# Side-chain swaps in a minibinder against a bacterial orphan protein

The target was an orphan protein from bacteria.

Target sequence: MCQEDNMEYSPLLEVQDQTLIITQSTLSELKSFKGSDLFAELPGSVPNEKQLLTKTLESILDTLINGLLQNPSKFWVMETFLPELEIMEMQDTEAKEHFGDHLEIIMDILNIESSDGLLSYYL

Starting binder sequence: SMTIKERILARLKREFEAARRRFKAARRYARANGLLSDPEGRAKMRVLREEARRIFIEFYAVKQQ

Folding the sequences together gives this model.
Amino acid sequence: MCQEDNMEYSPLLEVQDQTLIITQSTLSELKSFKGSDLFAELPGSVPNEKQLLTKTLESILDTLINGLLQNPSKFWVMETFLPELEIMEMQDTEAKEHFGDHLEIIMDILNIESSDGLLSYYL
Amino acid sequence: SMTIKERILARLKREFEAARRRFKAARRYARANGLLSDPEGRAKMRVLREEARRIFIEFYAVKQQ
């Protein structure tokens, strides 16, 4: 009998793949976003929370910047989001909202209209 | 022909997609008007996000039955 988590069905399996158009302009937008004041809207933030949100988002951005030309795929982007979404699932509602807002910016840059439920499941 | 479960899943998926479109439209409006940090704008987006989340959670739970 299989005891792996795959028997419990992952929300990643609902993602429908889409070939992305990745240009140097796309990568420049991601780099500009990474260099911006990430999570600036968190007034009086607890240092650990803002640090976690920033570190987690930067991990995603670095992976995308380094890999999108070789992997211009919506599914690959969602796979990149997934481990960080699992970390964010454990955070409070406000942290999830702010993280989700920043992921929506990334999706806008990449012309991804929907995560097919992946963000909704974790955040 | 579709089973009862398949009909429920199709309805939930349509409802989820509609809820997501409402959220994206509200977010697009807020971003275009500099309202992403406005408390009223954030509250509206929270309501729409929560609606989409509830529908997807139901879809996901039904799919696994």
């Amino acid at each position: 009998m299989c005891q792996e988590d795959n028997m419990e069905y992952s929300p990643l399996l609902e993602v429908q793949d889409q070939t992305l158009i990745i240009t140097q302009s796309t990568l420049s937008e991601l780099k500009s976003f990474k260099g911006s004041d990430l999570f600036a809207e968190l007034p009086g933030s607890v240092p650990n929370e803002k640090q976690l949100l920033t570190k987690t988002l930067e991990s995603i951005l670095d992976t995308l910047i380094n890999g999108l030309l070789q992997n211009p795929s919506k599914f690959w982007v969602m796979e990149t989001f997934l481990p960080e979404l699992e970390i964010m699932e454990m955070q409070d509602t406000e942290a999830k909202e702010h993280f989700g807002d920043h992921l929506e910016i990334i999706m806008d840059i990449l012309n991804i209209e929907s995560s097919d439920g992946l963000l909704s499941y974790y955040l | 022909s579709m089973t009862i479960k398949e009909r429920i899943l199709a309805r939930l998926k349509r409802e989820f997609e509609a809820a997501r479109r409402r959220f994206k439209a509200a977010r697009r409006y807020a971003r275009a008007n500099g309202l992403l940090s406005d408390p009223e704008g954030r509250a509206k987006m929270r309501v729409l996000r929560e609606e989409a989340r509830r529908i997807f959670i139901e879809f996901y739970a039904v799919k696994q039955q």

All structures and outcomes were computed predictions, and none was tested by experiment.

## Round 1: S37→Q

The swap S37→Q, in the loop between the binder's two helices, was predicted to be beneficial. Serine had only grazed target E41, whereas glutamine packed against it, probably because the longer side chain could span the gap. Farther away, binder K63 gained a contact with target Y9. This variant replaced the starting design as the running best.

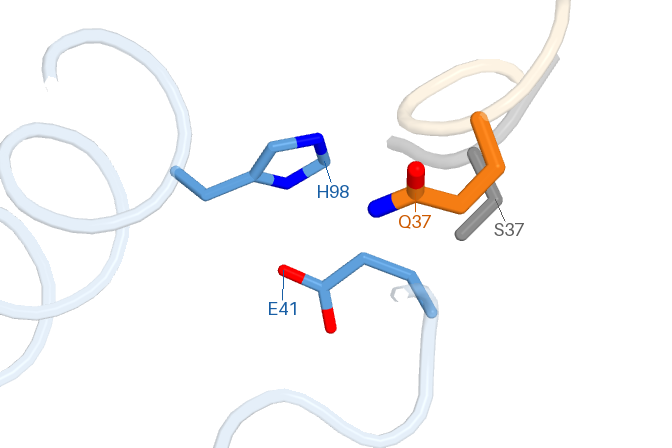
S37→Q near target E41 and H98, with the old side chain in gray, the new one in orange and target residues in blue. Only one of the repeated predictions is pictured each time, with dashes for its possible hydrogen bonds; some don't hold up in repeat predictions, and the text doesn't count them.

## Round 2: R27→F

In helix 1 of the binder, R27→F scored far below the running best. The arginine had lain against target E104 and formed a salt bridge with target D108. The variant could not be placed reliably on the target, so its new contacts were unknown. An uncharged aromatic ring was probably a poor match for this acidic surface.

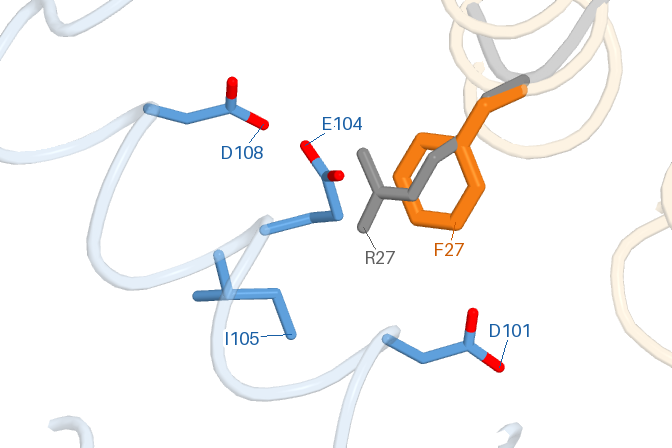
R27→F overlaid on the earlier design's pose, with target D101, E104, I105 and D108.

## Round 3: R42→Y

R42→Y, in binder helix 2, came out far behind in the prediction. Arginine had formed salt bridges with target E97 and D101 and a hydrogen bond with target H98. With tyrosine, no dependable model of the complex emerged. Its hydroxyl can form hydrogen bonds, but presumably could not stand in for a positive charge shared between neighboring carboxylates.

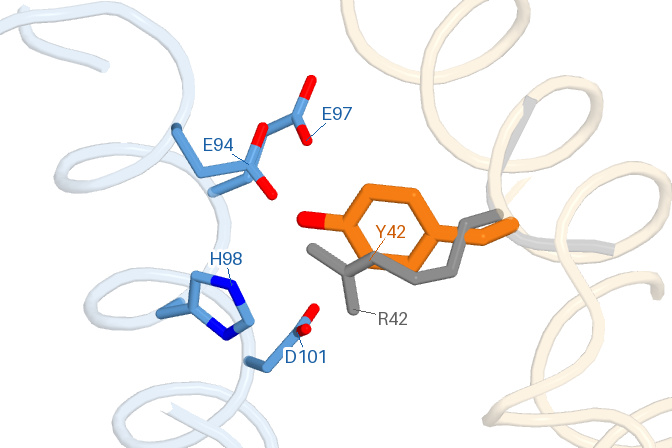
R42→Y overlaid on the earlier design's pose, with target E94, E97, H98 and D101.

## Round 4: R20→K

The helix 1 swap R20→K was predicted to be strongly deleterious. Binder R20 had made a salt bridge with target E104 and a hydrogen bond to the backbone of target E113. Lysine kept the charge, yet the binder's placement became uncertain. Positive charge alone therefore seemed insufficient here, perhaps because lysine's shorter reach and different hydrogen-bonding geometry suited these partners poorly.

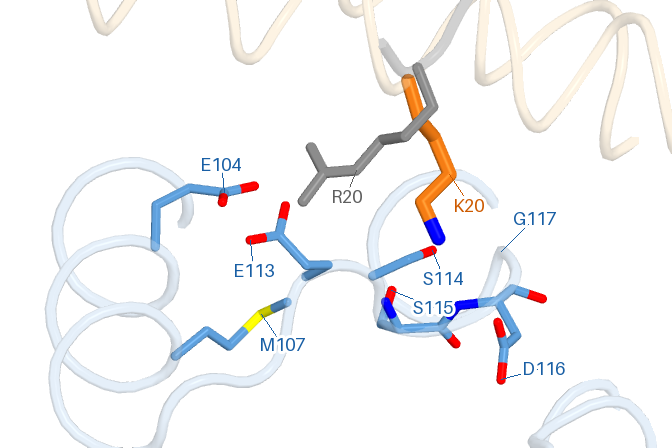
R20→K overlaid on the earlier design's pose, with target residues including E104, M107, E113 and S114.

## Round 5: R42→S

With R42→S in helix 2, the binder scored far below the running best. Serine is short and neutral, and was unlikely to preserve the arginine's links to target E97, H98 and D101, although the modelled complex was too uncertain to show this. Together with the tyrosine result, this suggested that a hydroxyl could not replace arginine here, whatever the size of the side chain carrying it.

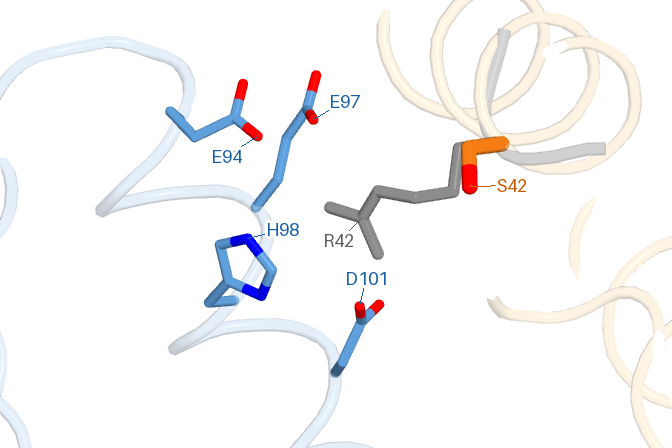
R42→S overlaid on the earlier design's pose, with target E94, E97, H98 and D101.

## Round 6: R20→D

R20→D, in helix 1, came out far ahead in the prediction. Binder position 20 gave up its bonds to target E104 and the E113 backbone, and the aspartate instead formed a hydrogen bond with target S114. Binder K24 took over the bond to the target E113 backbone and lost its salt bridge with target D108. In helix 2, binder R49 gained a salt bridge with target E97, and binder F56 came into contact with target E14.

Simple charge matching could not explain why an acid was favored against such an acidic target. One interpretation, consistent with the lysine result, was that a long, positive side chain at binder position 20 competed with K24, one helical turn away, whereas the short aspartate let its neighbors settle more favorably. The variant became the running best, carrying R20→D/S37→Q forward.

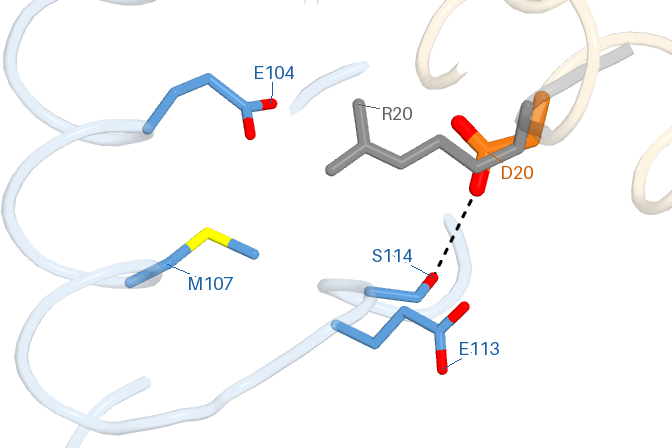
R20→D with target E104, M107, E113 and S114.

## Round 7: R27→F

Applied to the new running best, R27→F was predicted to be strongly deleterious. Binder R27 had still rested on target E104 and paired with target D108, and the phenylalanine variant again lacked a trustworthy docked structure. The apparent need for arginine in this part of helix 1 held with either arginine or aspartate at binder position 20.

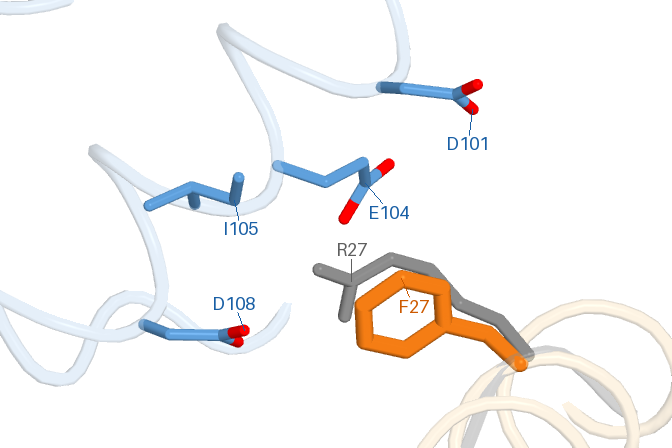
R27→F overlaid on the earlier design's pose, with target D101, E104, I105 and D108.

## Round 8: R53→F

The helix 2 swap R53→F scored far below the running best. The arginine had donated hydrogen bonds to the backbone of target S120 and Y121 and packed against target S120 and L123, while lying close to the like charge of target K96. The variant's position on the target was unresolved. A phenyl ring cannot donate such bonds, and their loss probably outweighed any relief from charge repulsion.

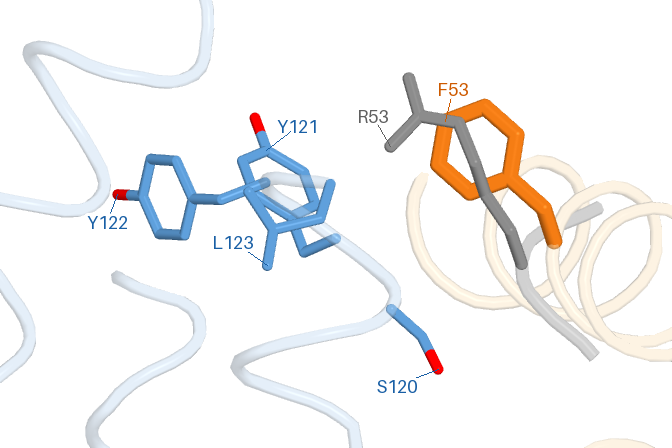
R53→F overlaid on the earlier design's pose, with target S120, Y121, Y122 and L123.

## Round 9: F16→W

In helix 1, F16→W came out behind the running best in the prediction. Tryptophan kept the phenylalanine's packing against target D116 and G117 and added a hydrogen bond to target S120. However, binder D20 lost its hydrogen bond to target S114, and binder F56 lost contact with target P11 and E14. The larger ring may have shifted the binder enough to cost more elsewhere than it gained locally.

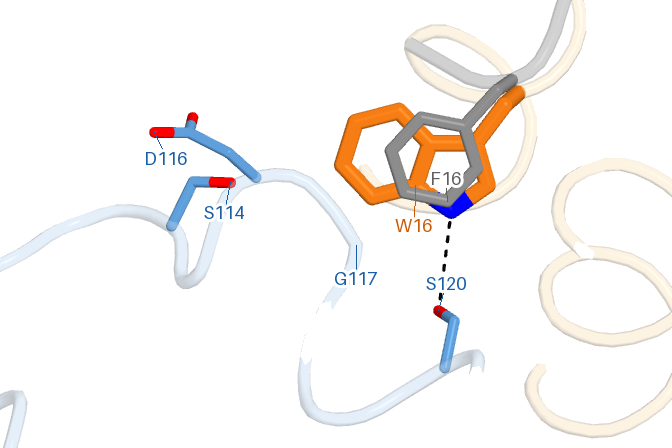
F16→W with target S114, D116, G117 and S120.

## Round 10: K63→L

K63→L, near the end of helix 2, was predicted to be highly deleterious. The lysine had lain along target Y9 and formed a salt bridge with target E14. No reliable arrangement was obtained for the leucine variant. Leucine offers hydrocarbon for packing but has no charged tip, so the missing salt bridge was a plausible cause.

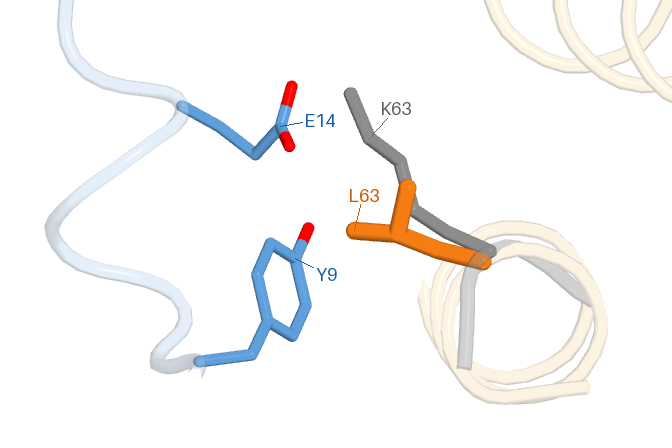
K63→L overlaid on the earlier design's pose, with target Y9 and E14.

## Round 11: Y60→L

The variant with Y60→L in helix 2 scored below the running best. Tyrosine had packed against target Y9, S10, P11 and Y121, spanning segments from both ends of the target chain. Leucine reached only Y9 and Y121 of that patch. Binder R27 gained a hydrogen bond to the target D101 backbone and binder R46 gained contact with target T93, but these apparently did not make up for the reduced coverage.

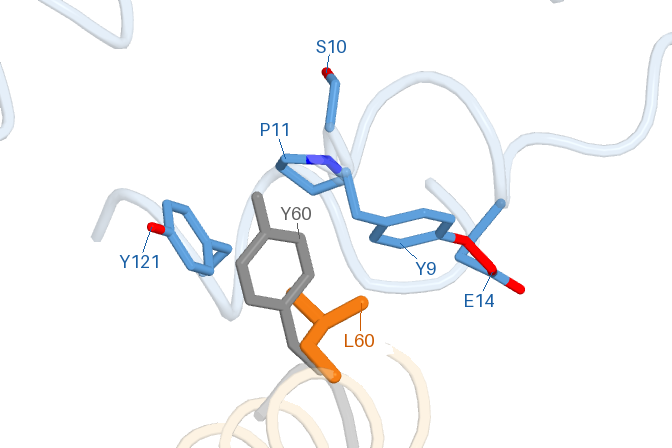
Y60→L with target Y9, S10, P11, E14 and Y121.

## Round 12: Y60→Q

At the same binder position, Y60→Q came out far behind in the prediction. Like leucine, glutamine touched target Y9 and Y121 but not S10 or P11. It added a hydrogen bond to target Y9, while binder K63 lost its packing against that residue. The order of tyrosine, then leucine, then glutamine suggested that this patch favored broad nonpolar contact over an added hydrogen bond.

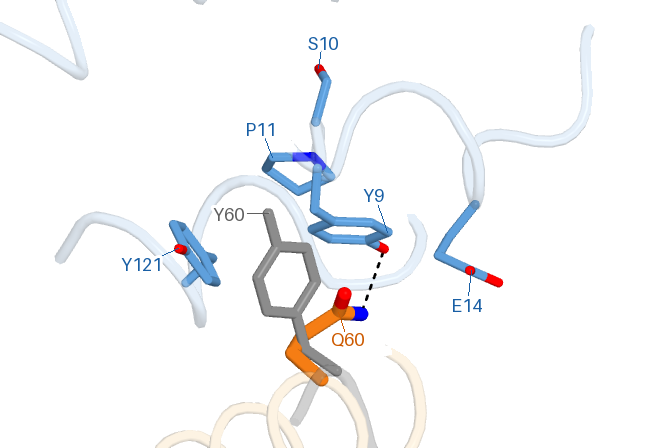
Y60→Q with target Y9, S10, P11, E14 and Y121.

## Round 13: F16→Q

F16→Q, in helix 1, was predicted to be deleterious. Where phenylalanine had sat against target D116 and G117, glutamine made only glancing contact, and binder R53 also lost its packing against target L123. Glycine leaves the backbone exposed, which can suit a flat ring. Since tryptophan had also scored below phenylalanine, the site appeared to prefer a ring of moderate size.

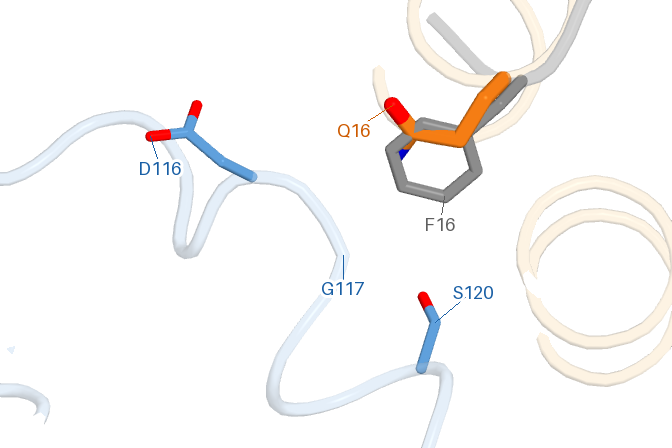
F16→Q with target D116, G117 and S120.

## Round 14: R53→I

With R53→I in helix 2, the design scored far below the running best. Its docking was too uncertain for contacts to be assigned. Isoleucine is short and branched, and its side chain could not have made the arginine's hydrogen bonds to the backbone of target S120 and Y121. Aliphatic packing seemed no more able to replace them than aromatic packing had been.

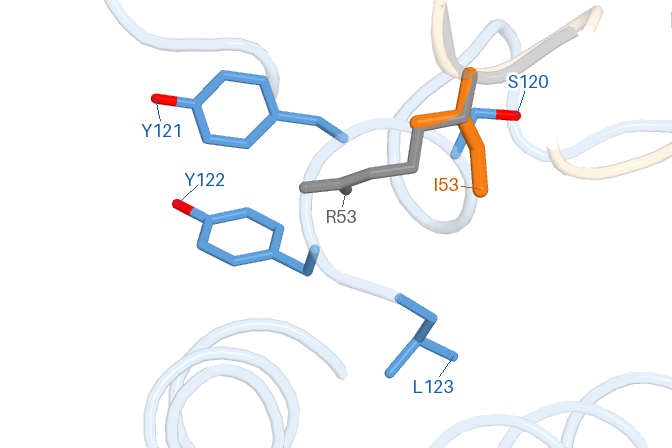
R53→I overlaid on the earlier design's pose, with target S120, Y121, Y122 and L123.

## Round 15: R53→Q

R53→Q, at the same binder position, was predicted to be strongly deleterious. Glutamine can donate hydrogen bonds, but this variant also gave no credible bound structure. Taken together, the swaps here suggested that polarity was not enough. Engaging target S120, Y121 and L123 probably depended on arginine's length, its charged guanidinium group, or both.

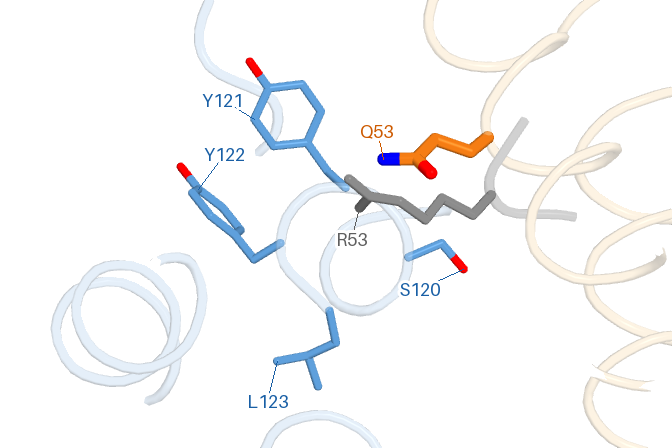
R53→Q with target S120, Y121, Y122 and L123.

## Round 16: Q64→E

At the end of helix 2, Q64→E was predicted to be neutral. Glutamate rested against target Y9 as glutamine had. The two side chains are nearly identical in shape, and the contact appeared indifferent to the added charge. The swap was not carried forward.

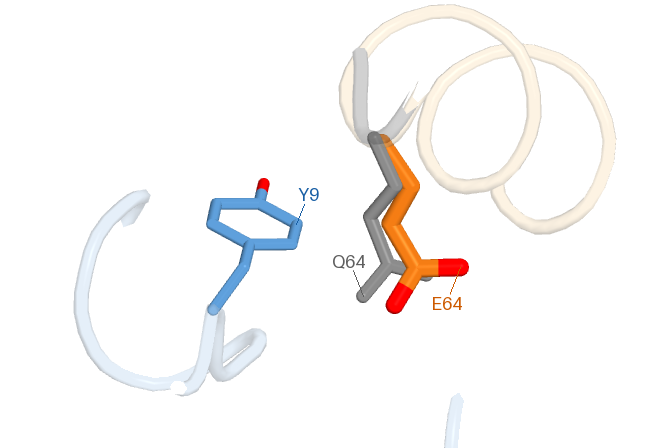
Q64→E with target Y9.

## Round 17: F23→N

The helix 1 swap F23→N came out about level with the running best in the prediction. Phenylalanine had only brushed target E104, and asparagine made no consistent contact with the target. Binder R27 moved its salt bridge from target D108 to D101, binder R28 picked up target D108, and binder R53 lost contact with target L123. The ring apparently contributed little, and the nearby arginines seemed able to exchange acidic partners. The running best kept F23.

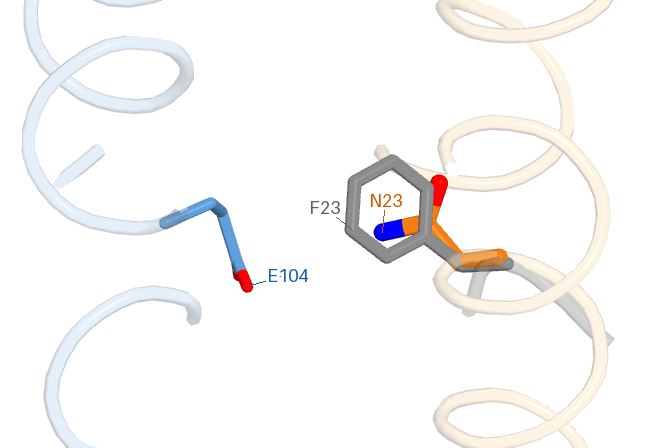
F23→N with target E104.

## Final design: R20→D/S37→Q

The best design overall was the round 6 variant, R20→D/S37→Q. It scored far above the starting design, and its interface was predicted with confidence.

Final binder sequence: SMTIKERILARLKREFEAADRRFKAARRYARANGLLQDPEGRAKMRVLREEARRIFIEFYAVKQQ

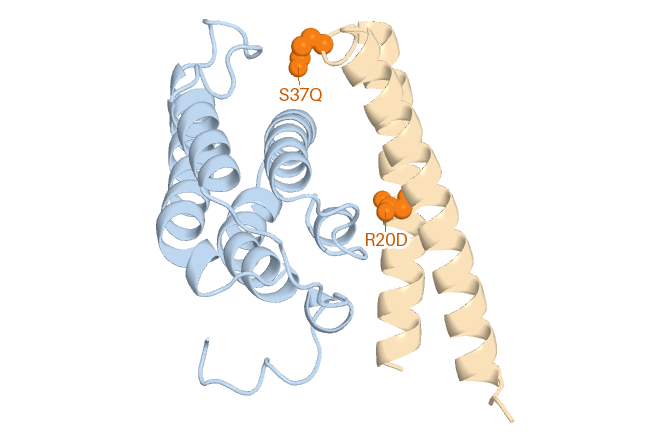
The whole final complex, with the target in pale blue, the binder in pale orange and the side chains from R20→D/S37→Q as orange spheres.

## What the predictions favored

The predictions favored basic side chains facing the target's acidic residues. Binder R27 paired with target D108, binder R42 with target E97 and D101, and binder K63 with target E14, and every uncharged replacement tried at these positions was predicted to be strongly deleterious. Binder R53 was similarly sensitive, although its hydrogen bonds went to the backbone of target S120 and Y121. Binder K13, K24, R31, R46 and R49 also formed salt bridges in the final model, but were not varied.

For packing, the preferred binder residues were aromatic: phenylalanine at position 16, over target D116 and G117, and tyrosine at position 60, across target Y9, S10, P11 and Y121. Binder F56 and F59 added packing nearby but were not tested. Aspartate was favored at binder position 20, beside target S114, and glutamine at binder position 37, within reach of target E41. Binder positions 23 and 64 each tolerated the one swap tried.

The predictions argued against giving up the binder's arginines at 27, 42 and 53 or its lysine at 63, enlarging or removing the ring at 16, and removing the ring at 60. They also argued against assuming that positive charge suits every site on an acidic target: at binder position 20, lysine came out far behind arginine, and aspartate far ahead.